An aspartate sits in a loop between two prolines, with helices nearby that offer both hydrophobic and charged side chains. It marks the centre of the site on our target, a response regulatory domain-containing protein from Methylobacterium. The binder is an antibody Fv with a heavy chain (HC) and a light chain (LC), each numbered sequentially. Every structure and every effect on binding here comes from computation, not from experiment.

Target sequence: MLDGRRVLIVEDEALVALELTEIVTGSNAHAVGPARTNREALALIDLEEIDVAILDLNLADGEATPTAECLIGKGVPVLICTGGVLPRAMRLMWPDLPILRKPLNPDRLVEALGALCAEPVGGGRM

Starting design: VH: QVQLQQSGPRLVRPSQTLSLTCAISGDSIRSVRLVWSWIRQSPSRGLEWLGRTYYLGEFKDDYAVSVKSRITVNPDTSRNQFTLQLNSVTPEDTALYYCARFPASWVRNRDKHYYWGQGTLVTVSS VL: QSALTQPASVSGSPGQSITISCTGTSSDVGGMNHVSWYQQHPDKAPKVLLYEVNKRPSGVSSRFSGSKSGNTASLTISGLQAEDQADYHCSSYADSDALVFGGGTKLTVL

Folding the sequences together gives this model.
Amino acid sequence: MLDGRRVLIVEDEALVALELTEIVTGSNAHAVGPARTNREALALIDLEEIDVAILDLNLADGEATPTAECLIGKGVPVLICTGGVLPRAMRLMWPDLPILRKPLNPDRLVEALGALCAEPVGGGRM
Amino acid sequence: QVQLQQSGPRLVRPSQTLSLTCAISGDSIRSVRLVWSWIRQSPSRGLEWLGRTYYLGEFKDDYAVSVKSRITVNPDTSRNQFTLQLNSVTPEDTALYYCARFPASWVRNRDKHYYWGQGTLVTVSS
Amino acid sequence: QSALTQPASVSGSPGQSITISCTGTSSDVGGMNHVSWYQQHPDKAPKVLLYEVNKRPSGVSSRFSGSKSGNTASLTISGLQAEDQADYHCSSYADSDALVFGGGTKLTVL
């Protein structure tokens, strides 16, 4: 359930970024970005309200760790979409980080994003 | 209010399977921000993490290296519970067993997500 | 063998401050900020005191604080009170297992 949600797309490969944008907007959500670099992503995070982020591991300016740190620190859920393996530093920091493997299934992507936007059942909320 | 209720036999013979159940109320085992764990405690080993299960589109599990060949953690969404099965037990598996709910590593506002069951003392002997 | 090293016992008088150490490696305590501390009274389940090295859940007294330097995390209890007498356990995420624990520290309030 992505209706009205703002989805940040961080992906340096143009055709993949376009595919992600089409999936997001096709789910009646707002695509933020795409950002090709950590620098661009951090600028968008500073300027925009973001409900959930799709993050590739390798960006034009290096690994996406700084972007992931910023998003997670702000309480924005992150879905890693990758064909590779998490860097050791990310595995140590977040051993249970949400990941979908490429090639992406659009239905699974939308389901995962929707689950990440949902509020937890029970406990306290902020 | 979240509650974790443990059940299962308190005496198990060597070479058999230890099986414990953790029933969840006030929360959902499919919550994407939560990780469902089994931990045991003994005087000689202290607290020892055994394994976990958690949901993102499907259930994932991770097991401690020391028990990986003998352990299964099974989620059951219809009963909102998860079980521990530990095969081929020996007297060294005698311990106080806890189920626990922990927040995922990427979650902010984690303070109300830590919850432990009451503990079940399991004795392995002839 | 615990993955993380804690002193077996620590003692203090009411009103004093005490510190409990938790030493690991660069693959756990040193490499990440996911160190937690648990308080456990006799016959009770552990209760989280701190998470992410120094973050305190609501309902936990501000007398409990945490820090980390290199491969060692520390729990400090200020203004020691009789009810602080308990076992204290540290934990960390680790490279080979998702979670590892220290051996526990028995705190005696004199």

In the starting model, that aspartate, target Asp96, forms a salt bridge with HC Arg52 and hydrogen bonds with HC Ser105, while HC Trp106 packs alongside. HC Arg33 reaches the backbone around target Leu116, and the light chain lies along target Arg88 to Pro95. Each candidate is made from, and compared with, the best design so far, called the reference.

If HC p.Ala104Ser is made in CDR-H3, does binding suffer?

Result: No, it is predicted to hold steady. Alanine only grazes target Asp96, and serine does the same, its hydroxyl adding no hydrogen bond to the target. The starting design remains the reference.

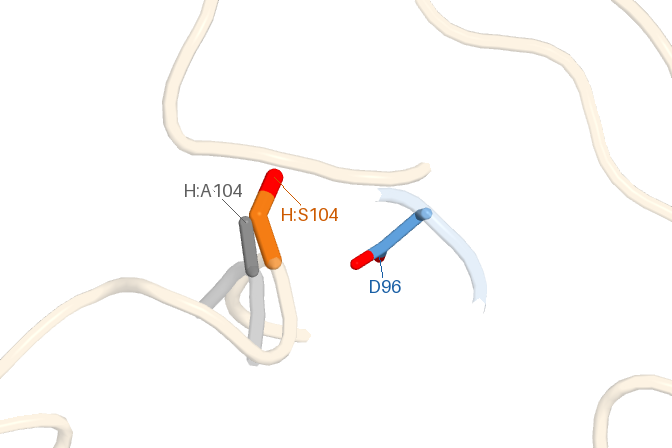
HC p.Ala104Ser beside target Asp96, with the old side chain in gray, the new one in orange and the target in blue. Here and below, any dashes link polar atoms that lie close in one sampled model; the description keeps to bonds found in a majority of the models.

Is HC p.Leu34Tyr, in CDR-H1, bad news for binding?

Result: No, good news: predicted binding rises. Leucine has no stable contact with the target, whereas tyrosine brushes target Pro120, and HC Trp106 gains packing against target Asp96. So light a touch explains little, and the larger ring may act by settling the neighbouring loops. This candidate becomes the reference.

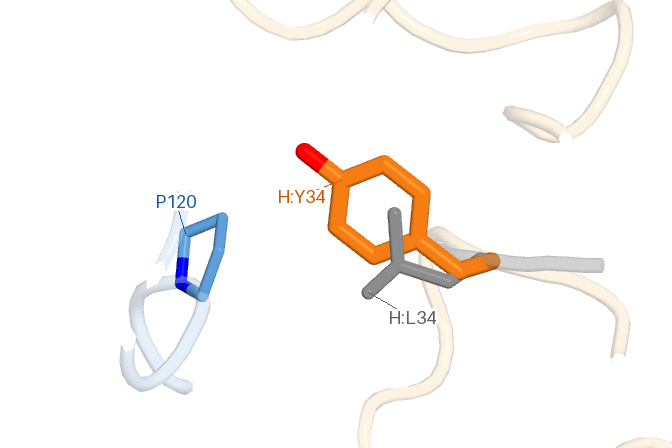
HC p.Leu34Tyr with target Pro120.

What happens to affinity when HC p.Trp106Val is introduced into CDR-H3?

Result: Predicted affinity falls sharply. Tryptophan rests against target Ile72, Pro77, Asp96, Leu97, Pro98 and Leu116, and hydrogen-bonds to the Asp96 backbone. The valine candidate cannot be placed reliably on the target. Valine is probably too small to cover this largely hydrophobic patch, and its side chain has no hydrogen-bond donor. Tryptophan stays.

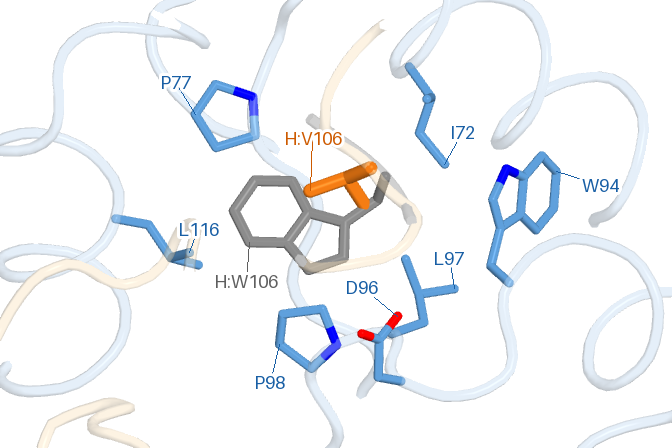
HC p.Trp106Val among target Ile72, Pro77, Trp94, Asp96, Leu97, Pro98 and Leu116.

What is the effect on binding of HC p.Arg52Asp/p.Tyr115Glu?

Result: Negative, and strongly so in the prediction. HC Arg52 in CDR-H2 pairs with target Asp96, while HC Tyr115 in CDR-H3 merely skims target Gly124. The candidate yields no trustworthy complex and is dropped. An acid facing target Asp96 would plausibly repel it, but the two mutations are not tested separately.

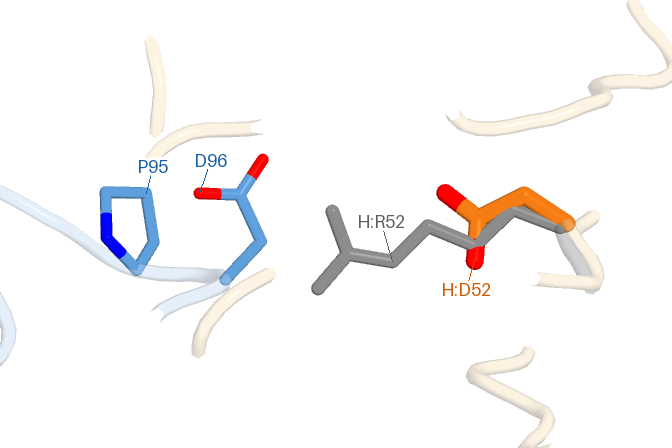
HC p.Arg52Asp laid onto the reference pose, with target Pro95 and Asp96.

If LC p.Tyr93Met is made in CDR-L3, does binding suffer?

Result: Yes, modelled binding suffers. Both side chains lie against target Pro95, so the contacts alone do not explain the loss. Aromatic rings often stack well on proline, and flexible methionine may be a poorer match. Tyrosine is retained.

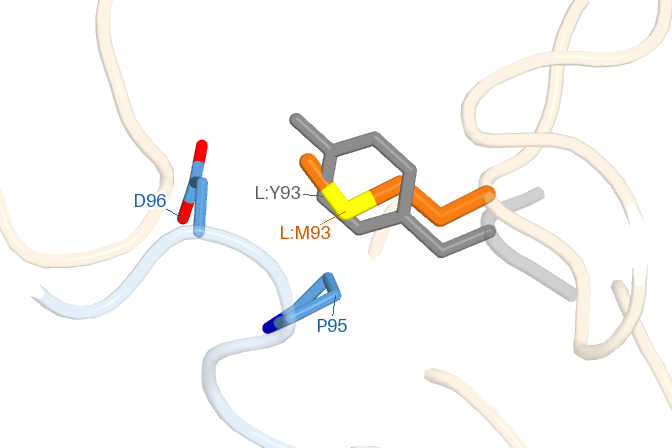
LC p.Tyr93Met with target Pro95 and Asp96.

Does HC p.Gly57Lys, in CDR-H2, spell trouble for binding?

Result: No, binding is predicted to improve. A faint contact with target Glu111 gives way to an equally faint one with target Ile99, and HC Val35 now packs against target Asp96. Lysine forms no salt bridge with the target, so the benefit may come from replacing a flexible glycine and steadying the loop. The mutation joins HC Tyr34 in the reference.

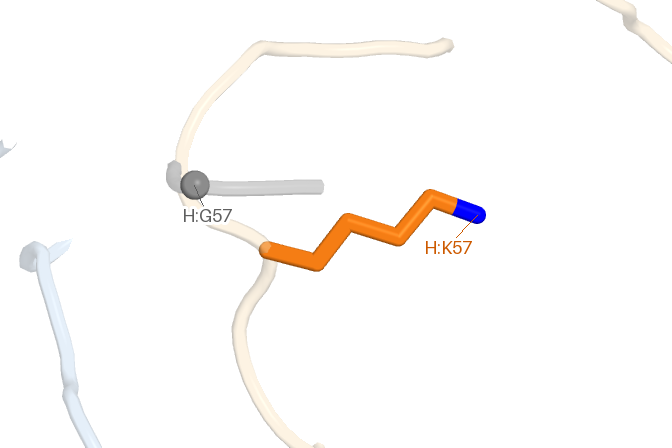
HC p.Gly57Lys, with the old binder laid onto the new pose and no target residue close enough to draw.

How does affinity respond to HC p.Arg33Ile in CDR-H1?

Result: Computed affinity drops steeply. Arginine hydrogen-bonds to the backbone of target Leu116 and Ala118 and leans on target Pro120. With isoleucine, the binder's placement becomes uncertain. Backbone carbonyls at the end of a helix suit a long, positive donor, a role that isoleucine cannot fill, which likely explains the loss. The reference stands.

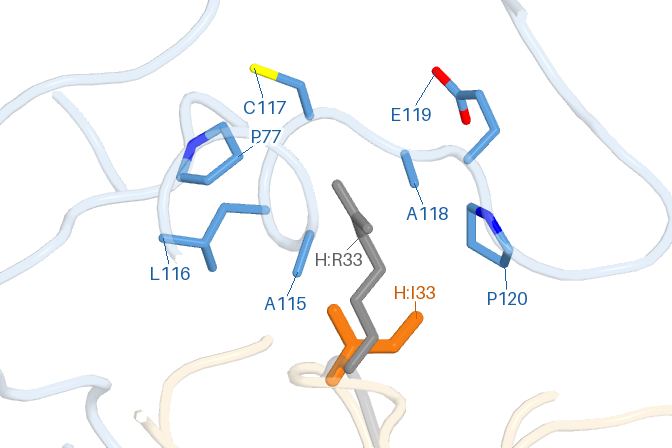
HC p.Arg33Ile laid onto the reference pose, with target Pro77 and Ala115 through Pro120.

In brief, what does HC p.Tyr55Asp/LC p.Asp95Pro do to binding?

Result: The predicted effect is negative. HC Tyr55 in CDR-H2 hydrogen-bonds to target Glu111, and LC Asp95 in CDR-L3 forms a salt bridge with target Arg88. Neither replacement keeps a lasting contact, and the binder shifts. HC Glu58 gains packing against target Leu100 and Arg108, and HC Phe59 takes over from HC Leu56 at target Pro98, while HC Val35 and Ser105 lose their packing with target Asp96 and Trp94, respectively. The gains apparently fail to cover the losses, and either mutation could be responsible. Neither is kept.

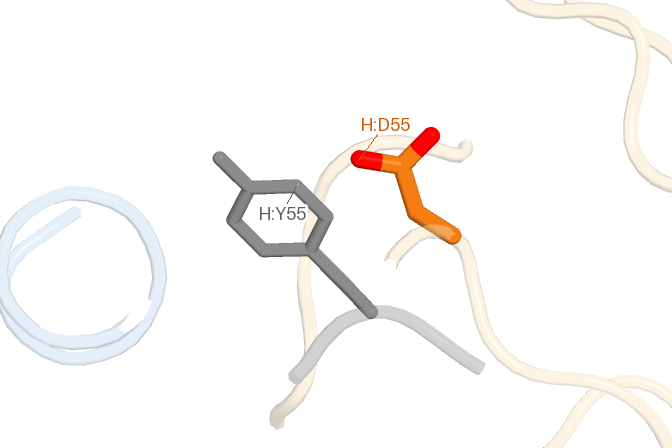
HC p.Tyr55Asp, with the old binder laid onto the new pose and no target residue within drawing range.

If LC p.Val29Thr is made in CDR-L1, does binding suffer?

Result: Yes, predicted binding suffers badly. Valine has no consistent contact with the target, yet the threonine candidate finds no convincing bound arrangement. The contacts offer no explanation, though an added hydroxyl might disturb the loop's own packing. The reference is unchanged.

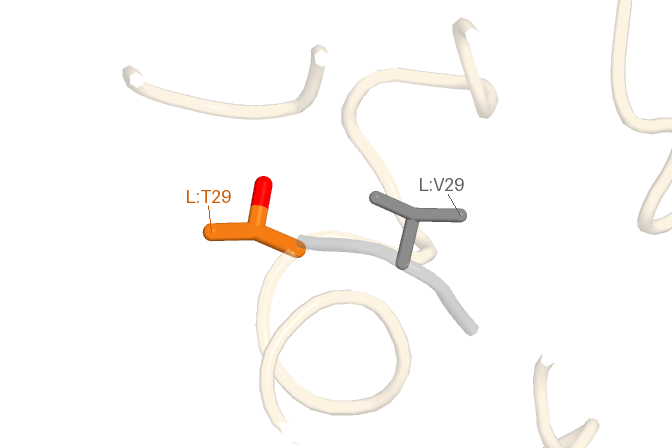
LC p.Val29Thr laid onto the reference pose, with no target residue near enough to show.

Is HC p.Ala104Tyr, in CDR-H3, bad news for binding?

Result: Yes, binding is expected to be far weaker. Alanine sits just within reach of target Asp96, and tyrosine leaves the complex without a dependable model. Since serine is tolerated here, bulk is a likelier problem than the hydroxyl group. Alanine stays.

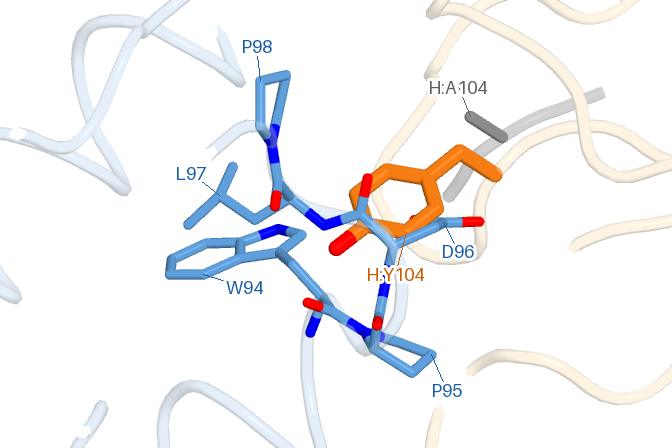
HC p.Ala104Tyr laid onto the reference pose, with target Trp94 through Pro98.

What happens to affinity when LC p.Met32Arg enters CDR-L1?

Result: Modelled affinity falls a long way. Methionine makes a hydrophobic contact with target Leu92, while the arginine candidate cannot be positioned with confidence. A positive charge may be unwelcome against that leucine and close to target Arg91. The mutation is set aside.

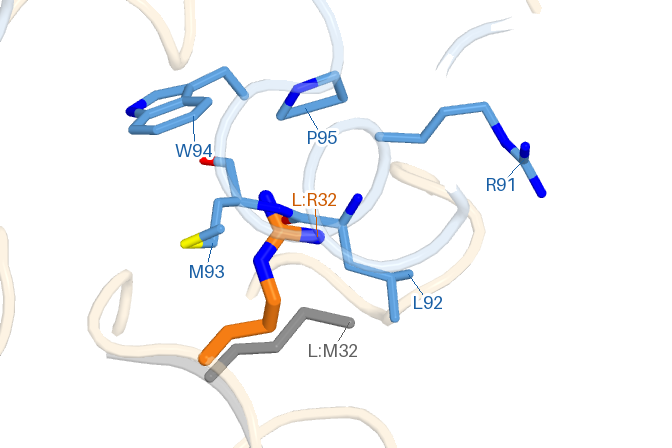
LC p.Met32Arg laid onto the reference pose, with target Arg91 through Pro95.

In a word or two, what is the effect on binding of HC p.Asp27Leu/p.Arg108Glu?

Result: Strongly negative, as computed. HC Asp27 in CDR-H1 rests against target Val121. HC Arg108 in CDR-H3 lies on target Gly75 and forms a salt bridge with target Glu119. No reliable pose emerges for the candidate, and it is dropped. Reversing the charge opposite that glutamate is a reasonable suspect, although the leucine may also contribute.

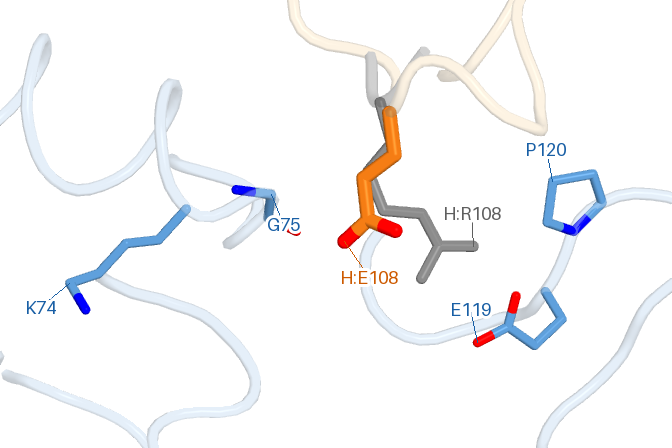
HC p.Arg108Glu laid onto the reference pose, with target Lys74, Gly75, Glu119 and Pro120.

If HC p.Arg33Gly is made in CDR-H1, does binding suffer?

Result: Yes, the predicted loss is large. Glycine has no side chain to reach the backbone of target Leu116 and Ala118 or to cover Pro120, and the modelled complex is again doubtful. With both isoleucine and glycine faring poorly, the position seems to need arginine's reach and hydrogen bonds. Arginine remains.

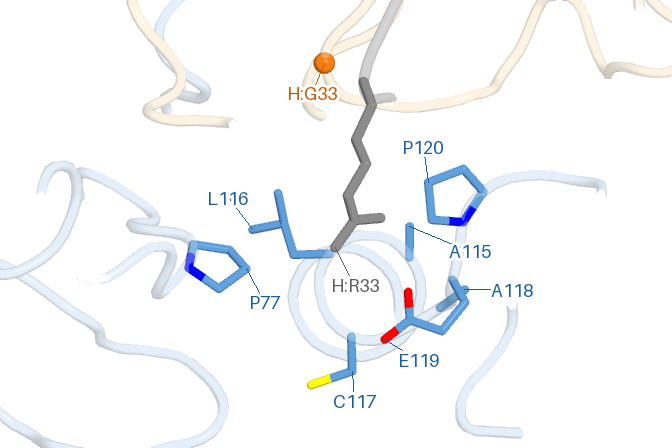
HC p.Arg33Gly laid onto the reference pose, with target Pro77 and Ala115 through Pro120.

Does HC p.Lys57Val/LC p.Val29Thr spell trouble for binding?

Result: No, predicted binding rises greatly. Where lysine only grazes target Ile99, HC Val57 packs against target Arg108, Glu111 and Ala112 on a helix. LC Thr29 lightly touches target Leu92, while LC Met32 loses its packing there. HC Leu56 gains contact with target Leu116, and new hydrogen bonds link HC Arg52 to the backbone of target Pro95, and the backbone of LC Ser27 to target Arg88.

This candidate differs from the poorly ranked LC p.Val29Thr candidate only at HC position 57, so valine accounts for that turnaround, probably by fitting compactly against the helix. Whether threonine helps in its company is unknown. Both mutations enter the reference.

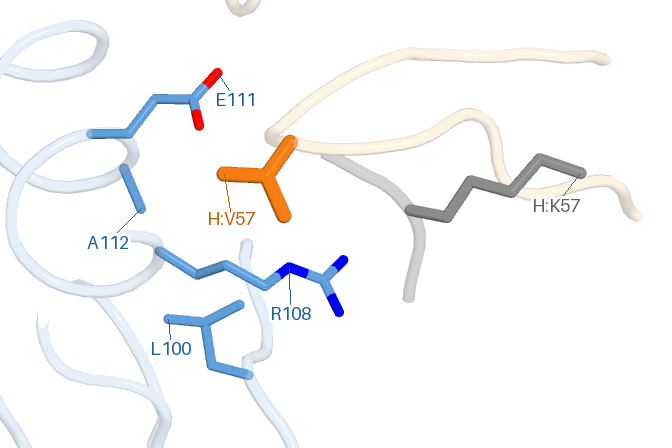
HC p.Lys57Val, with the old binder laid onto the new pose, beside target Leu100, Arg108, Glu111 and Ala112.

What happens to affinity with HC p.Val57Ile in CDR-H2?

Result: Predicted affinity holds steady. Isoleucine keeps valine's contacts with target Arg108, Glu111 and Ala112 and also reaches target Leu100, to no clear advantage. Either branched hydrophobic side chain seems to suit this surface. The reference keeps valine.

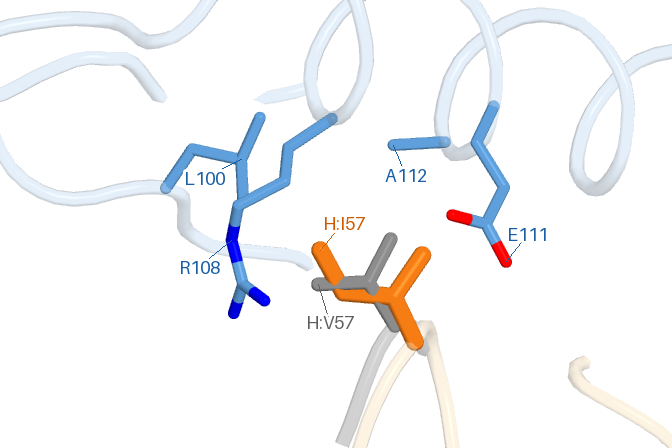
HC p.Val57Ile with target Leu100, Arg108, Glu111 and Ala112.

What is the effect on binding of HC p.Leu56Met in CDR-H2?

Result: Neutral, by prediction. Methionine covers target Pro98, Ala112 and Leu116 just as leucine does, consistent with their similar size and nonpolar character. HC Tyr115 gains a hydrogen bond to the backbone of target Gly124 without evident benefit. Leucine stays.

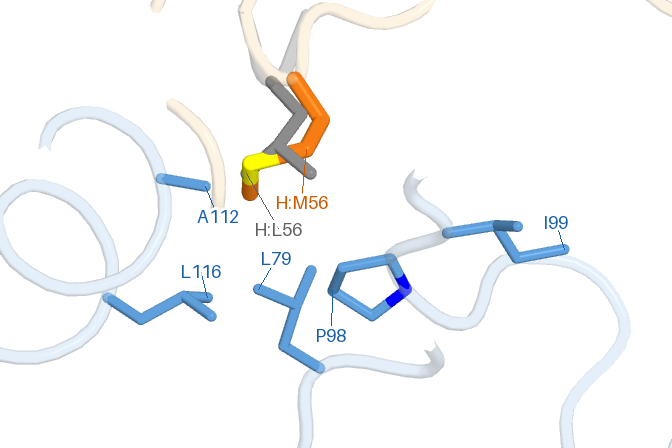
HC p.Leu56Met with target Leu79, Pro98, Ile99, Ala112 and Leu116.

If HC p.Gly26Tyr/LC p.Asp95Glu is made, does binding suffer?

Result: No, it is expected to stay about the same. HC Gly26 in CDR-H1 skims target Gly122 and Gly123, and tyrosine makes no persistent contact. In CDR-L3, LC Glu95 preserves aspartate's packing against target Arg88 and its salt bridges with target Arg88 and Arg91, suggesting that charge matters more here than length. Neither mutation is carried forward.

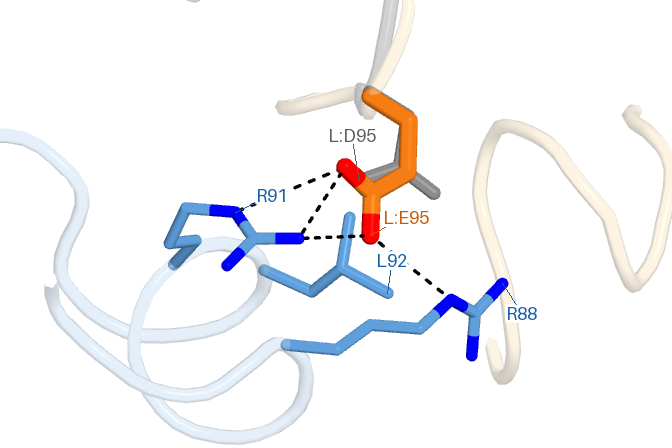
LC p.Asp95Glu with target Arg88, Arg91 and Leu92.

The best design overall is therefore the starting antibody with HC p.Leu34Tyr/HC p.Gly57Val/LC p.Val29Thr. It is predicted to bind far better than the start, and its interface is modelled with confidence.

Final design: VH: QVQLQQSGPRLVRPSQTLSLTCAISGDSIRSVRYVWSWIRQSPSRGLEWLGRTYYLVEFKDDYAVSVKSRITVNPDTSRNQFTLQLNSVTPEDTALYYCARFPASWVRNRDKHYYWGQGTLVTVSS VL: QSALTQPASVSGSPGQSITISCTGTSSDTGGMNHVSWYQQHPDKAPKVLLYEVNKRPSGVSSRFSGSKSGNTASLTISGLQAEDQADYHCSSYADSDALVFGGGTKLTVL

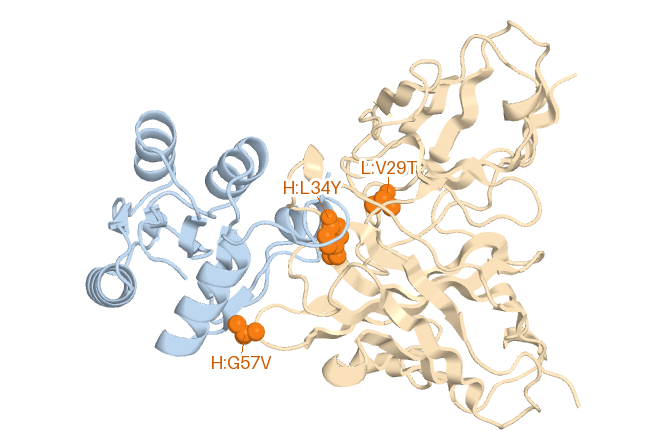
The whole final complex, with the target in pale blue, the binder in pale orange and the side chains that differ from the start as orange spheres.

What, then, does this target want from a binder? At the centre, the predictions favor a large aromatic at HC 106, where tryptophan spans target Ile72, Leu97, Pro98 and Leu116 and bonds to the Asp96 backbone. Around it they favor hydrogen-bonding partners for that target loop, HC Ser105 and Arg52, and a small alanine or serine at HC 104.

Along the helix from target Arg108 to Leu116, the models prefer nonpolar side chains: leucine or methionine at HC 56, and valine or isoleucine at HC 57. They favor arginine at HC 33 for the backbone at the helix's end, tyrosine over leucine at HC 34, and tyrosine over methionine at LC 93 against target Pro95. The best design also matches charges, with LC Asp95 facing target Arg88 and Arg91, HC Glu58 facing target Arg108, and HC Arg108 facing target Glu119, although none of these pairings is tested alone.

The predictions argue against shrinking HC Trp106, replacing HC Arg33, crowding HC 104 or putting arginine at LC 32. Less certainly, because the evidence comes from paired mutations, they discourage acids at HC 52, 55 and 108 and proline at LC 95. Threonine at LC 29 depends on its company: it is predicted to fare well with valine or isoleucine at HC 57, and poorly with lysine there.